The starting design is a nanobody modelled against a HutD family protein from Kineosporia.

Target: MRLLDPATVTPVPWRNRAGLTRELWNEGPVRISLADLTADAPFSELPGIDRLFVLLSGSITLDGQALEPGGQMRFGGERPVTAVVHRPGRALNLMIHRGHGSGDITISEKAPAEADFVVVLGENRFAGIRLTPANR

Starting nanobody: QVQLVESGGGLVQAGGSLRLSCGASGTISDSFFMGWYRQASGKQRELVASIMRGLGPFYADSVKGRFTISRDNAKNTVYLQMNSLKPEDTAVYYCKAIVFVGDLKYDYWGQGTQVTVSS

Backbone model:
């Protein structure tokens, strides 16, 4: 089981101080991060990256779409997206270079055996990340 | 527990080819990530190519179409075929593996092999 534990990662404050990021994986075409969201802020633009955002706690609006815990949004990284934070919370981000595959995130109370990555969320919660290669 | 050793570097004229090999001293069949990185003098180390479980091969834009990464599990070896070499490809090339043993993640680096491309 490919376990990623945020407790072992030093958080990095955002330049605008609206949050913190723990980089859990940044190798090859895949980046996985856990963000603490405390105030309204624009997301960094990441040209050529497909992004999946999963809210784990709190309440936010992304680009006019309200999200509660468990809510997800997929978007191209070059798209300018702004978060409006109604209640501070945490989010899991999966970023994949466009054309190199896709990913799915499932939140569960048991570590999923078949996931490509498992993120420890605390409080008996896990995020399973499943990667799917692009068609050949 | 795993040691990575690169070989196949050397001096080559622009337009030429080299094949780098990264041999492992232990079994790496469980490796999740295998990659080639390079570091030119005075620059940061950068990813060149990788193979990652769940996804196909990945290449930096600067080498796409010229370099090919491949893996031979029977020989415990990862290769980097470098064609149409340019002076800008001059660097020390490093192999990296990421292996999960149980729930523990281990990063392994080779010592590097020099590639010099003359104009």
């Amino acid at each position: 089981m490919r376990l990623l534990d945020p407790a072992t990662v030093t958080p990095v404050p955002w330049r605008n101080r609206a949050g913190l990021t723990r980089e859990l994986w940044n190798e090859g075409p895949v980046r996985i991060s856990l963000a603490d969201l405390t105030a309204d802020a624009p997301f960094s633009e990441l040209p050529g990256i497909d992004r999946l955002f999963v809210l784990l706690s709190g309440s936010i609006t992304l680009d006019g779409q309200a999200l509660e815990p468990g809510g997800q949004m997929r978007f191209g990284g070059e798209r300018p997206v702004t978060a409006v934070v109604h209640r501070p919370g945490r989010a899991l981000n999966l970023m994949i270079h466009r054309g190199h595959g896709s990913g799915d995130i499932t939140i569960s109370e048991k570590a999923p055996a078949e996931a490509d990555f498992v993120v420890v969320l605390g409080e008996n919660r896990f995020a399973g990340i499943r990667l799917t290669p692009a068609n050949r | 527990q795993v040691q990575l050793v690169e070989s196949g570097g050397g001096l080559v004229q622009a337009g030429g080819s080299l094949r780098l090999s990264c041999g492992a001293s232990g079994t790496i069949s469980d490796s999740f990530f295998m990659g080639w990185y390079r570091q030119a003098s005075g620059k940061q180390r950068e990813l060149v190519a990788s193979i990652m479980r769940g996804l196909g091969p990945f290449y930096a834009d600067s080498v796409k179409g010229r370099f090919t990464i491949s893996r031979d599990n029977a020989k415990n070896t990862v290769y980097l075929q470098m064609n149409s070499l340019k002076p800008e490809d001059t660097a020390v090339y490093y192999c990296k593996a990421i292996v999960f043993v149980g729930d523990l993640k281990y990063d392994y680096w080779g010592q590097g092999t020099q590639v010099t491309v003359s104009s």

Every structure and outcome here is a computed prediction, with no measured affinity behind it. Residues are numbered sequentially along each chain, not by an antibody scheme.

The binder's CDR1 and CDR3 gather around the target's W25, E27 and N-terminus, with framework Y37 hydrogen-bonding to E27. CDR2 reaches from the target's G28 and P29 across to L131. All mutations are in the binder, and each mutant is made from the baseline, the best design so far.

G54 in CDR2 only grazes the target's D116, L131, T132 and P133. Does G54->R raise, lower or preserve predicted binding? It raises it. Arginine forms a salt bridge with D116, packs against D116 and L131, and hydrogen-bonds to the L131 backbone. These gains apparently outweigh repulsion from the target's nearby R130, and the mutant becomes the baseline.

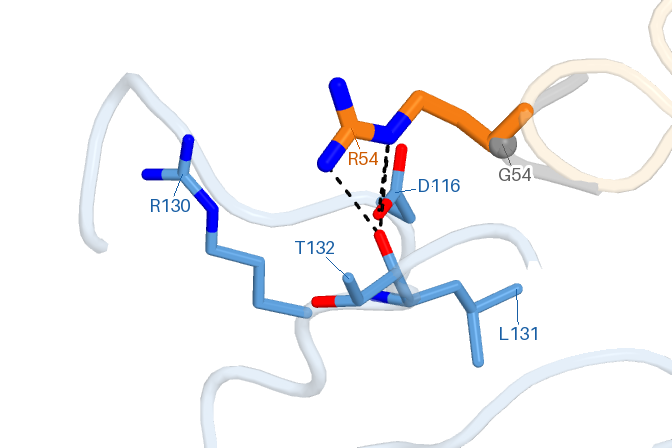
G54->R beside the target's D116, R130 and L131, with the old side chain gray, the new one orange and target residues blue. These views use one predicted model apiece and draw its polar contacts as dashes; the text goes by what most predictions agree on, which may be fewer bonds.

That arginine now pairs with D116, while in CDR3, D103 rests on the target's L3 and K105 on its W25. What would R54->N + D103->S + K105->R do to target engagement? The prediction is stronger engagement. N54 hydrogen-bonds to D116 without placing a positive charge near R130, S103 stays on L3, and R105 adds a salt bridge to E27 while keeping W25. Either change in charge interactions could help, but the credit cannot be divided. All three are carried forward.

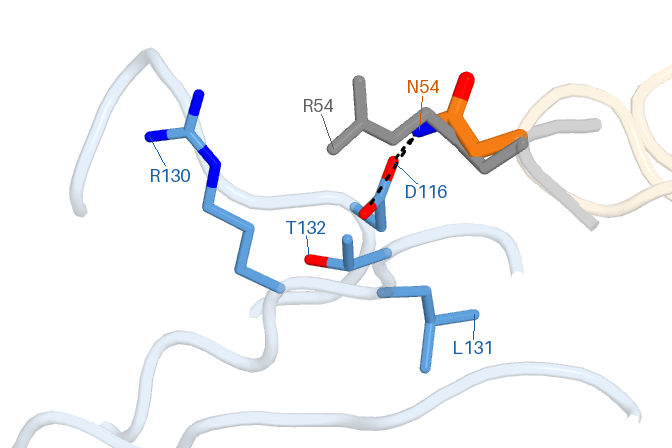
R54->N with the target's D116, R130 and L131.

L55 lies against the target's L131, I98 against W25 and E27, and R105 touches those same two. Is L55->Y + I98->K + R105->Y a tighter or a looser binder? Far looser, by prediction. The mutant has no reliable pose, so its contacts cannot be read. Disturbing two neighbors of W25 together may be costly, and the baseline stays.

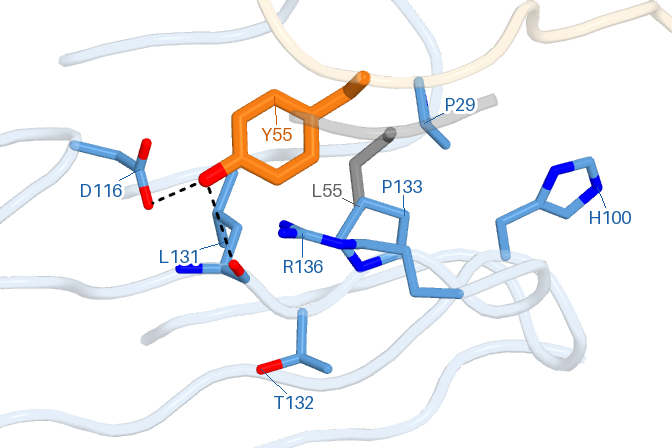
L55->Y among the target's P29, H100, L131 and P133.

Besides L55 on L131 and I98 on W25 and E27, the binder has K96 in a salt bridge with E27. If L55->Y + K96->R + I98->E were made, would binding suffer? Yes, it is predicted to suffer badly. Again the model cannot place the binder with confidence. A glutamate beside the target's E27 could be repelled, though that is only one suspect among three.

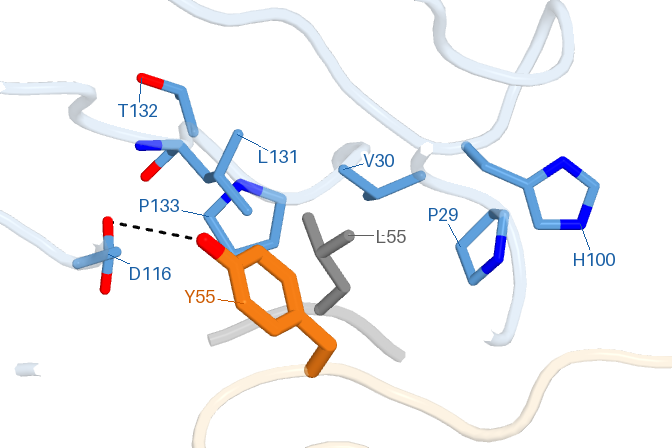
L55->Y near the target's P29, V30, H100 and L131.

F58 in CDR2 covers the target's G28, P29, H97 and H100. Is predicted binding preserved, improved or reduced by F58->L? Reduced. Leucine reaches the same residues, but framework L47 loses its contact with G28, and a new salt bridge from the binder's D30 to the target's R2 does not compensate. A flat ring probably fills this patch better than a smaller, branched side chain.

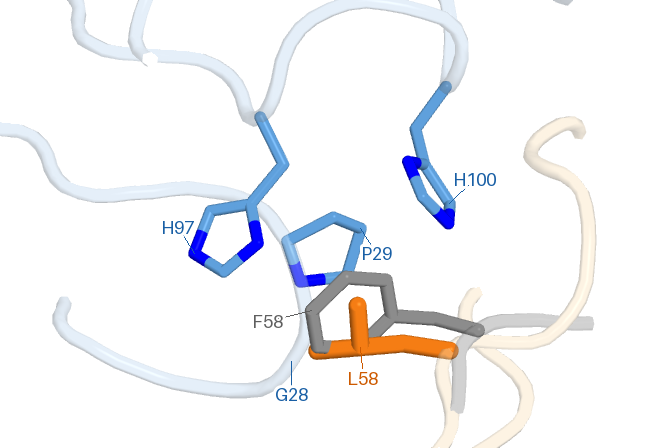
F58->L against the target's G28, P29, H97 and H100.

L55 has just one packing partner, the target's L131. With L55->I, should we expect the binder to improve? No, expect no meaningful change. Isoleucine adds contacts with P29, V30 and H100, while the binder's F32 picks up D116 and N54 picks up L131. More contacts need not mean a better design, and the two similarly greasy side chains seem interchangeable here. Leucine stays.

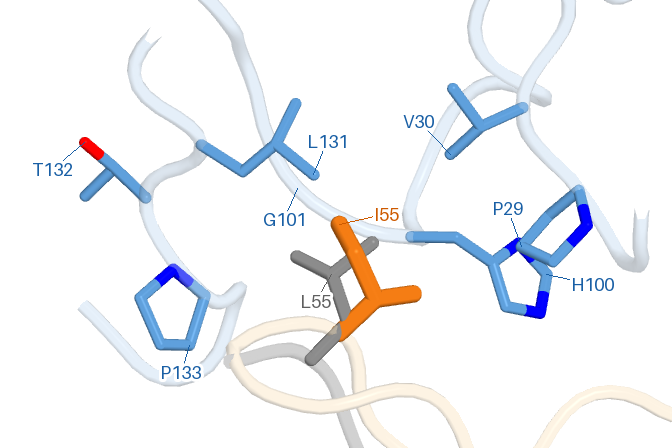
L55->I with the target's P29, V30, H100 and L131.

F100 in CDR3 sits against the target's R2 and W25. Does F100->V raise, lower or preserve binding? It lowers predicted binding sharply. Valine keeps R2 but misses W25, and the loop's other contacts shift: R105 leaves W25 and S103 leaves L3. New backbone hydrogen bonds from the binder's G102 to the target's M1 and L3 do not rescue it. The phenyl ring likely both covers W25 and positions its neighbors.

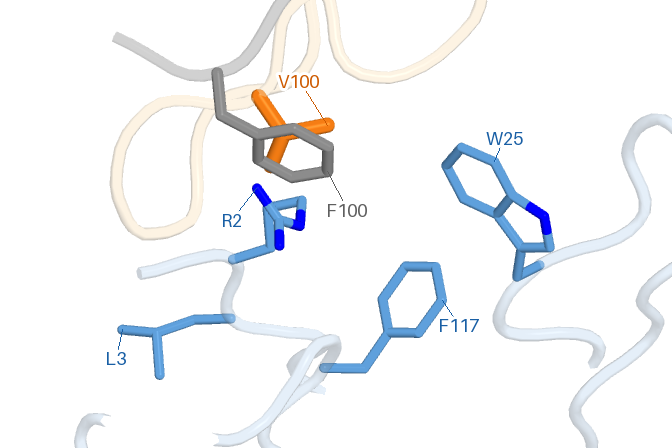
F100->V beside the target's R2, L3, W25 and F117.

F58 covers the patch around the target's P29 and H97, I98 meets W25 and E27, and S103 touches L3. What follows from F58->Y + I98->L + S103->D? Probably much weaker engagement. All three keep their partners, and Y58 even adds a hydrogen bond to H97. The contacts do not explain the drop, and the mutant is set aside.

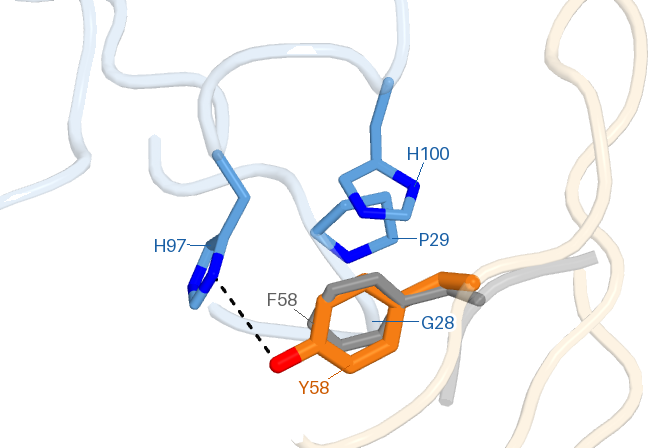
F58->Y with the target's G28, P29, H97 and H100.

M52 in CDR2 nestles against the target's W25, V30 and F117, N54 bonds to D116, and R105 engages W25 and E27. Is M52->D + N54->T + R105->T tighter or looser than the baseline? Much looser in the model. T54 preserves the hydrogen bond, but D52 merely brushes P29 and T105 has no lasting contact. Putting a charge in place of hydrophobic packing, while also losing a salt bridge, plausibly accounts for the decline.

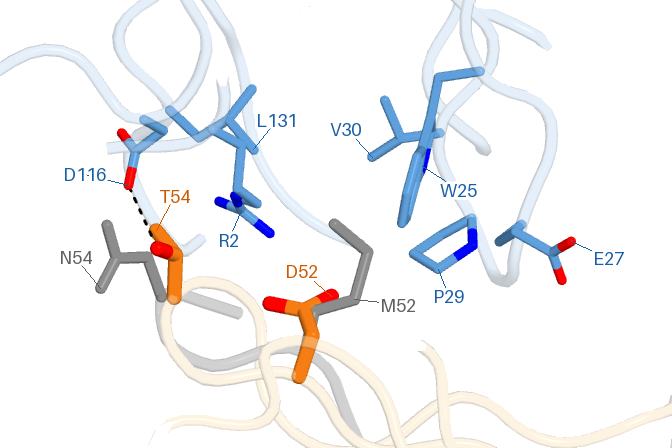
N54->T + M52->D near the target's W25, P29, V30 and D116.

N54 holds the target's D116, while I98 and F100 flank W25, touching E27 and R2 respectively. Would N54->G + I98->R + F100->L hurt binding? Yes, the predicted loss is large. Glycine gives up the hydrogen bond, though L100 retains R2 and W25. R98 gains a salt bridge to E27, but R105 loses both E27 and W25, which suggests that the two arginines compete for one site. No single mutation can be blamed.

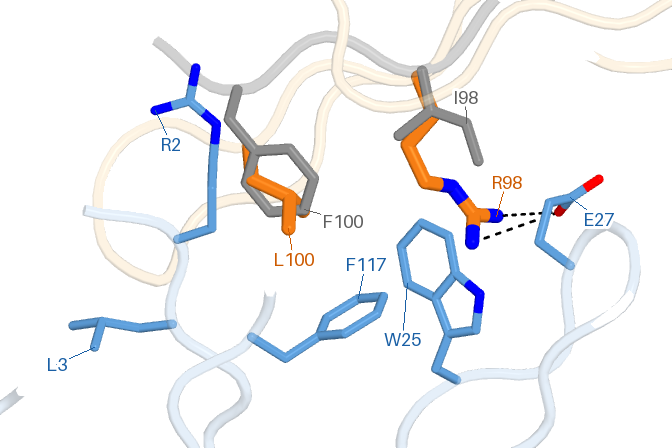
F100->L + I98->R with the target's R2, W25 and E27.

F32 in CDR1 contacts the target's R2, W25 and F117, whereas M34 and Y106 make no steady contact. Is binding preserved, improved or reduced following F32->M + M34->L + Y106->H? Improved, the model predicts. M32 keeps the same partners, and L34 and H106 remain out of steady contact. Elsewhere, F100 now reaches the target's F117, and S103 hydrogen-bonds to the backbone of its M1. Flexible methionine may let CDR3 settle closer, or the other two may act through loop shape. This mutant becomes the baseline.

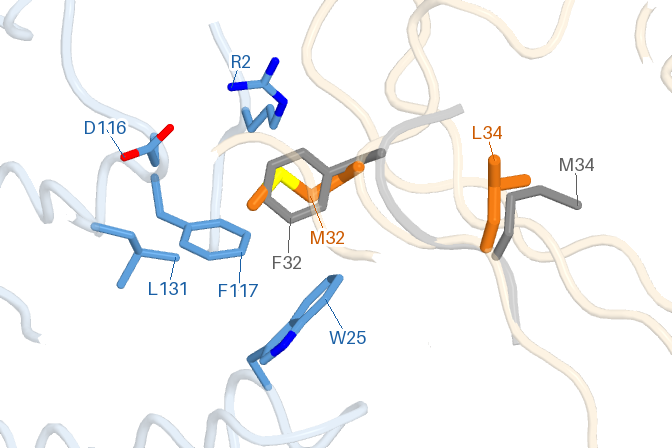
F32->M + M34->L with the target's R2, W25 and F117.

S50 only skims the target's G28 and P29, L55 leans on L131, and I98 on W25 and E27. Should we expect S50->R + L55->G + I98->L to improve the binder? No, expect a steep decline. No trustworthy pose emerges. Arginine may be too bulky for serine's place, and glycine has no side chain to offer L131, but both explanations are conjecture.

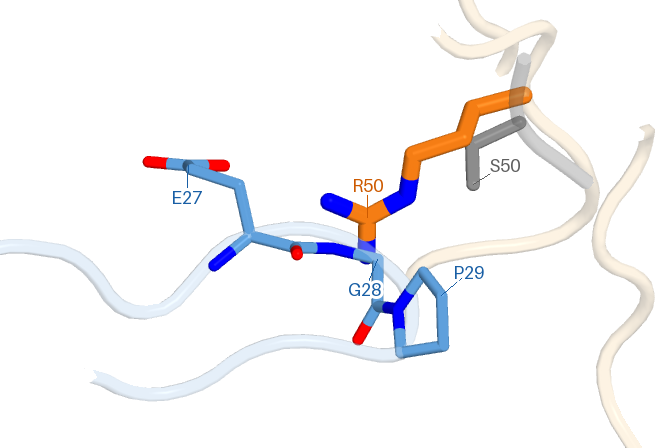
S50->R laid onto the earlier design's pose, beside the target's E27, G28 and P29.

I98 still packs against the target's W25 and E27. Does I98->L alone raise, lower or preserve predicted binding? It lowers it. Leucine touches the same two residues, so the contacts give no reason. Isoleucine branches closer to the backbone, which may suit the local shape. This mutation could also have contributed to the two earlier declines that included it.

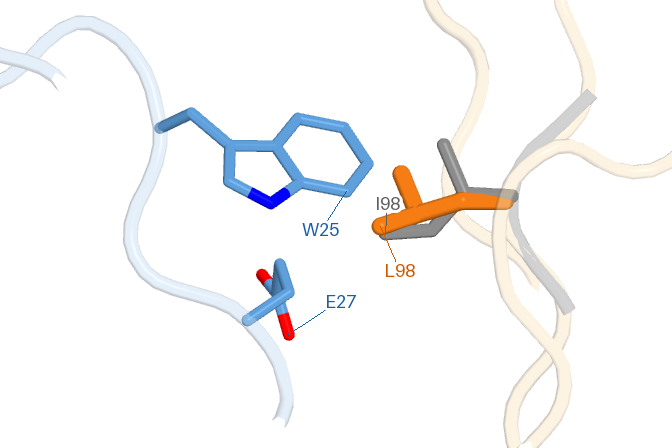
I98->L against the target's W25 and E27.

L55 rests on the target's L131, F100 now spans R2, L4, W25 and F117, and S103 bonds to the backbone of M1 and L3. What does L55->Y + F100->Y + S103->M do to engagement? It is predicted to be far weaker. Y55 spreads over P29, V30 and L131 through P133 and bonds to the H100 backbone. However, Y100 keeps only R2, M103 packs against L3 and D5 without serine's hydrogen bonds, and R105 comes off W25. The losses in CDR3 seem the likelier cause.

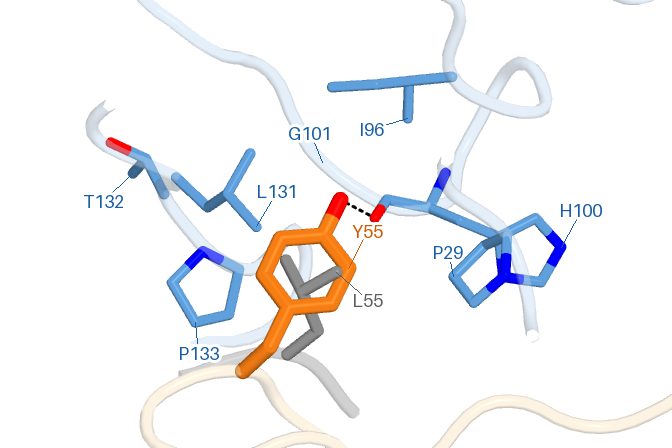
L55->Y among the target's P29, H100, L131, T132 and P133.

With L55 still against the target's L131, is the L55->N mutant tighter or looser? Looser, in the prediction. Asparagine hydrogen-bonds to the backbone of the target's H100 but gives up L131. Since isoleucine held steady, hydrophobic packing appears to be worth more here than that polar bond.

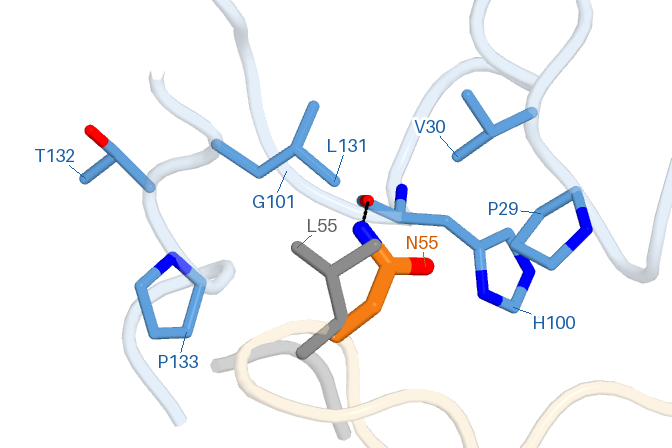
L55->N near the target's P29, H100 and L131.

The best design is therefore the baseline reached with F32->M + M34->L + Y106->H, which also carries G54->N + D103->S + K105->R relative to the start. It is predicted to bind far better than the starting nanobody, with a confidently modelled interface.

Final nanobody: QVQLVESGGGLVQAGGSLRLSCGASGTISDSMFLGWYRQASGKQRELVASIMRNLGPFYADSVKGRFTISRDNAKNTVYLQMNSLKPEDTAVYYCKAIVFVGSLRHDYWGQGTQVTVSS

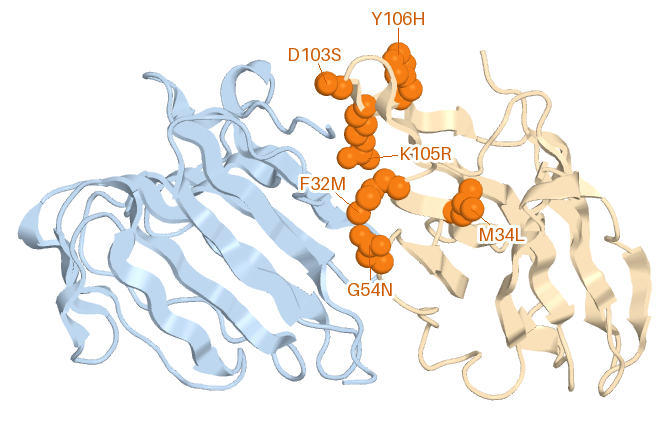
The final complex, with the target pale blue, the binder pale orange and side chains that differ from the start as orange spheres.

For this target, the predictions favor a hydrophobic collar around W25, made of the binder's M32, F33, M52, I98 and F100. Single mutations support isoleucine at 98 and phenylalanine at 100 most directly. The target's E27 is met by K96, R105 and Y37, its D116 by a hydrogen-bond donor at 54, and its N-terminal backbone by a small polar serine at 103. The P29 and H97 patch prefers phenylalanine to leucine at 58, and L131 suits leucine or isoleucine at 55.

The predictions argue against shrinking F100 or F58, swapping I98 for leucine, or putting asparagine at 55. Charges at 52 or 98 and tyrosine at 55 also look risky, though they appear only in combinations. An extra hydrogen bond or salt bridge is not predicted to pay when it comes with lost packing on W25.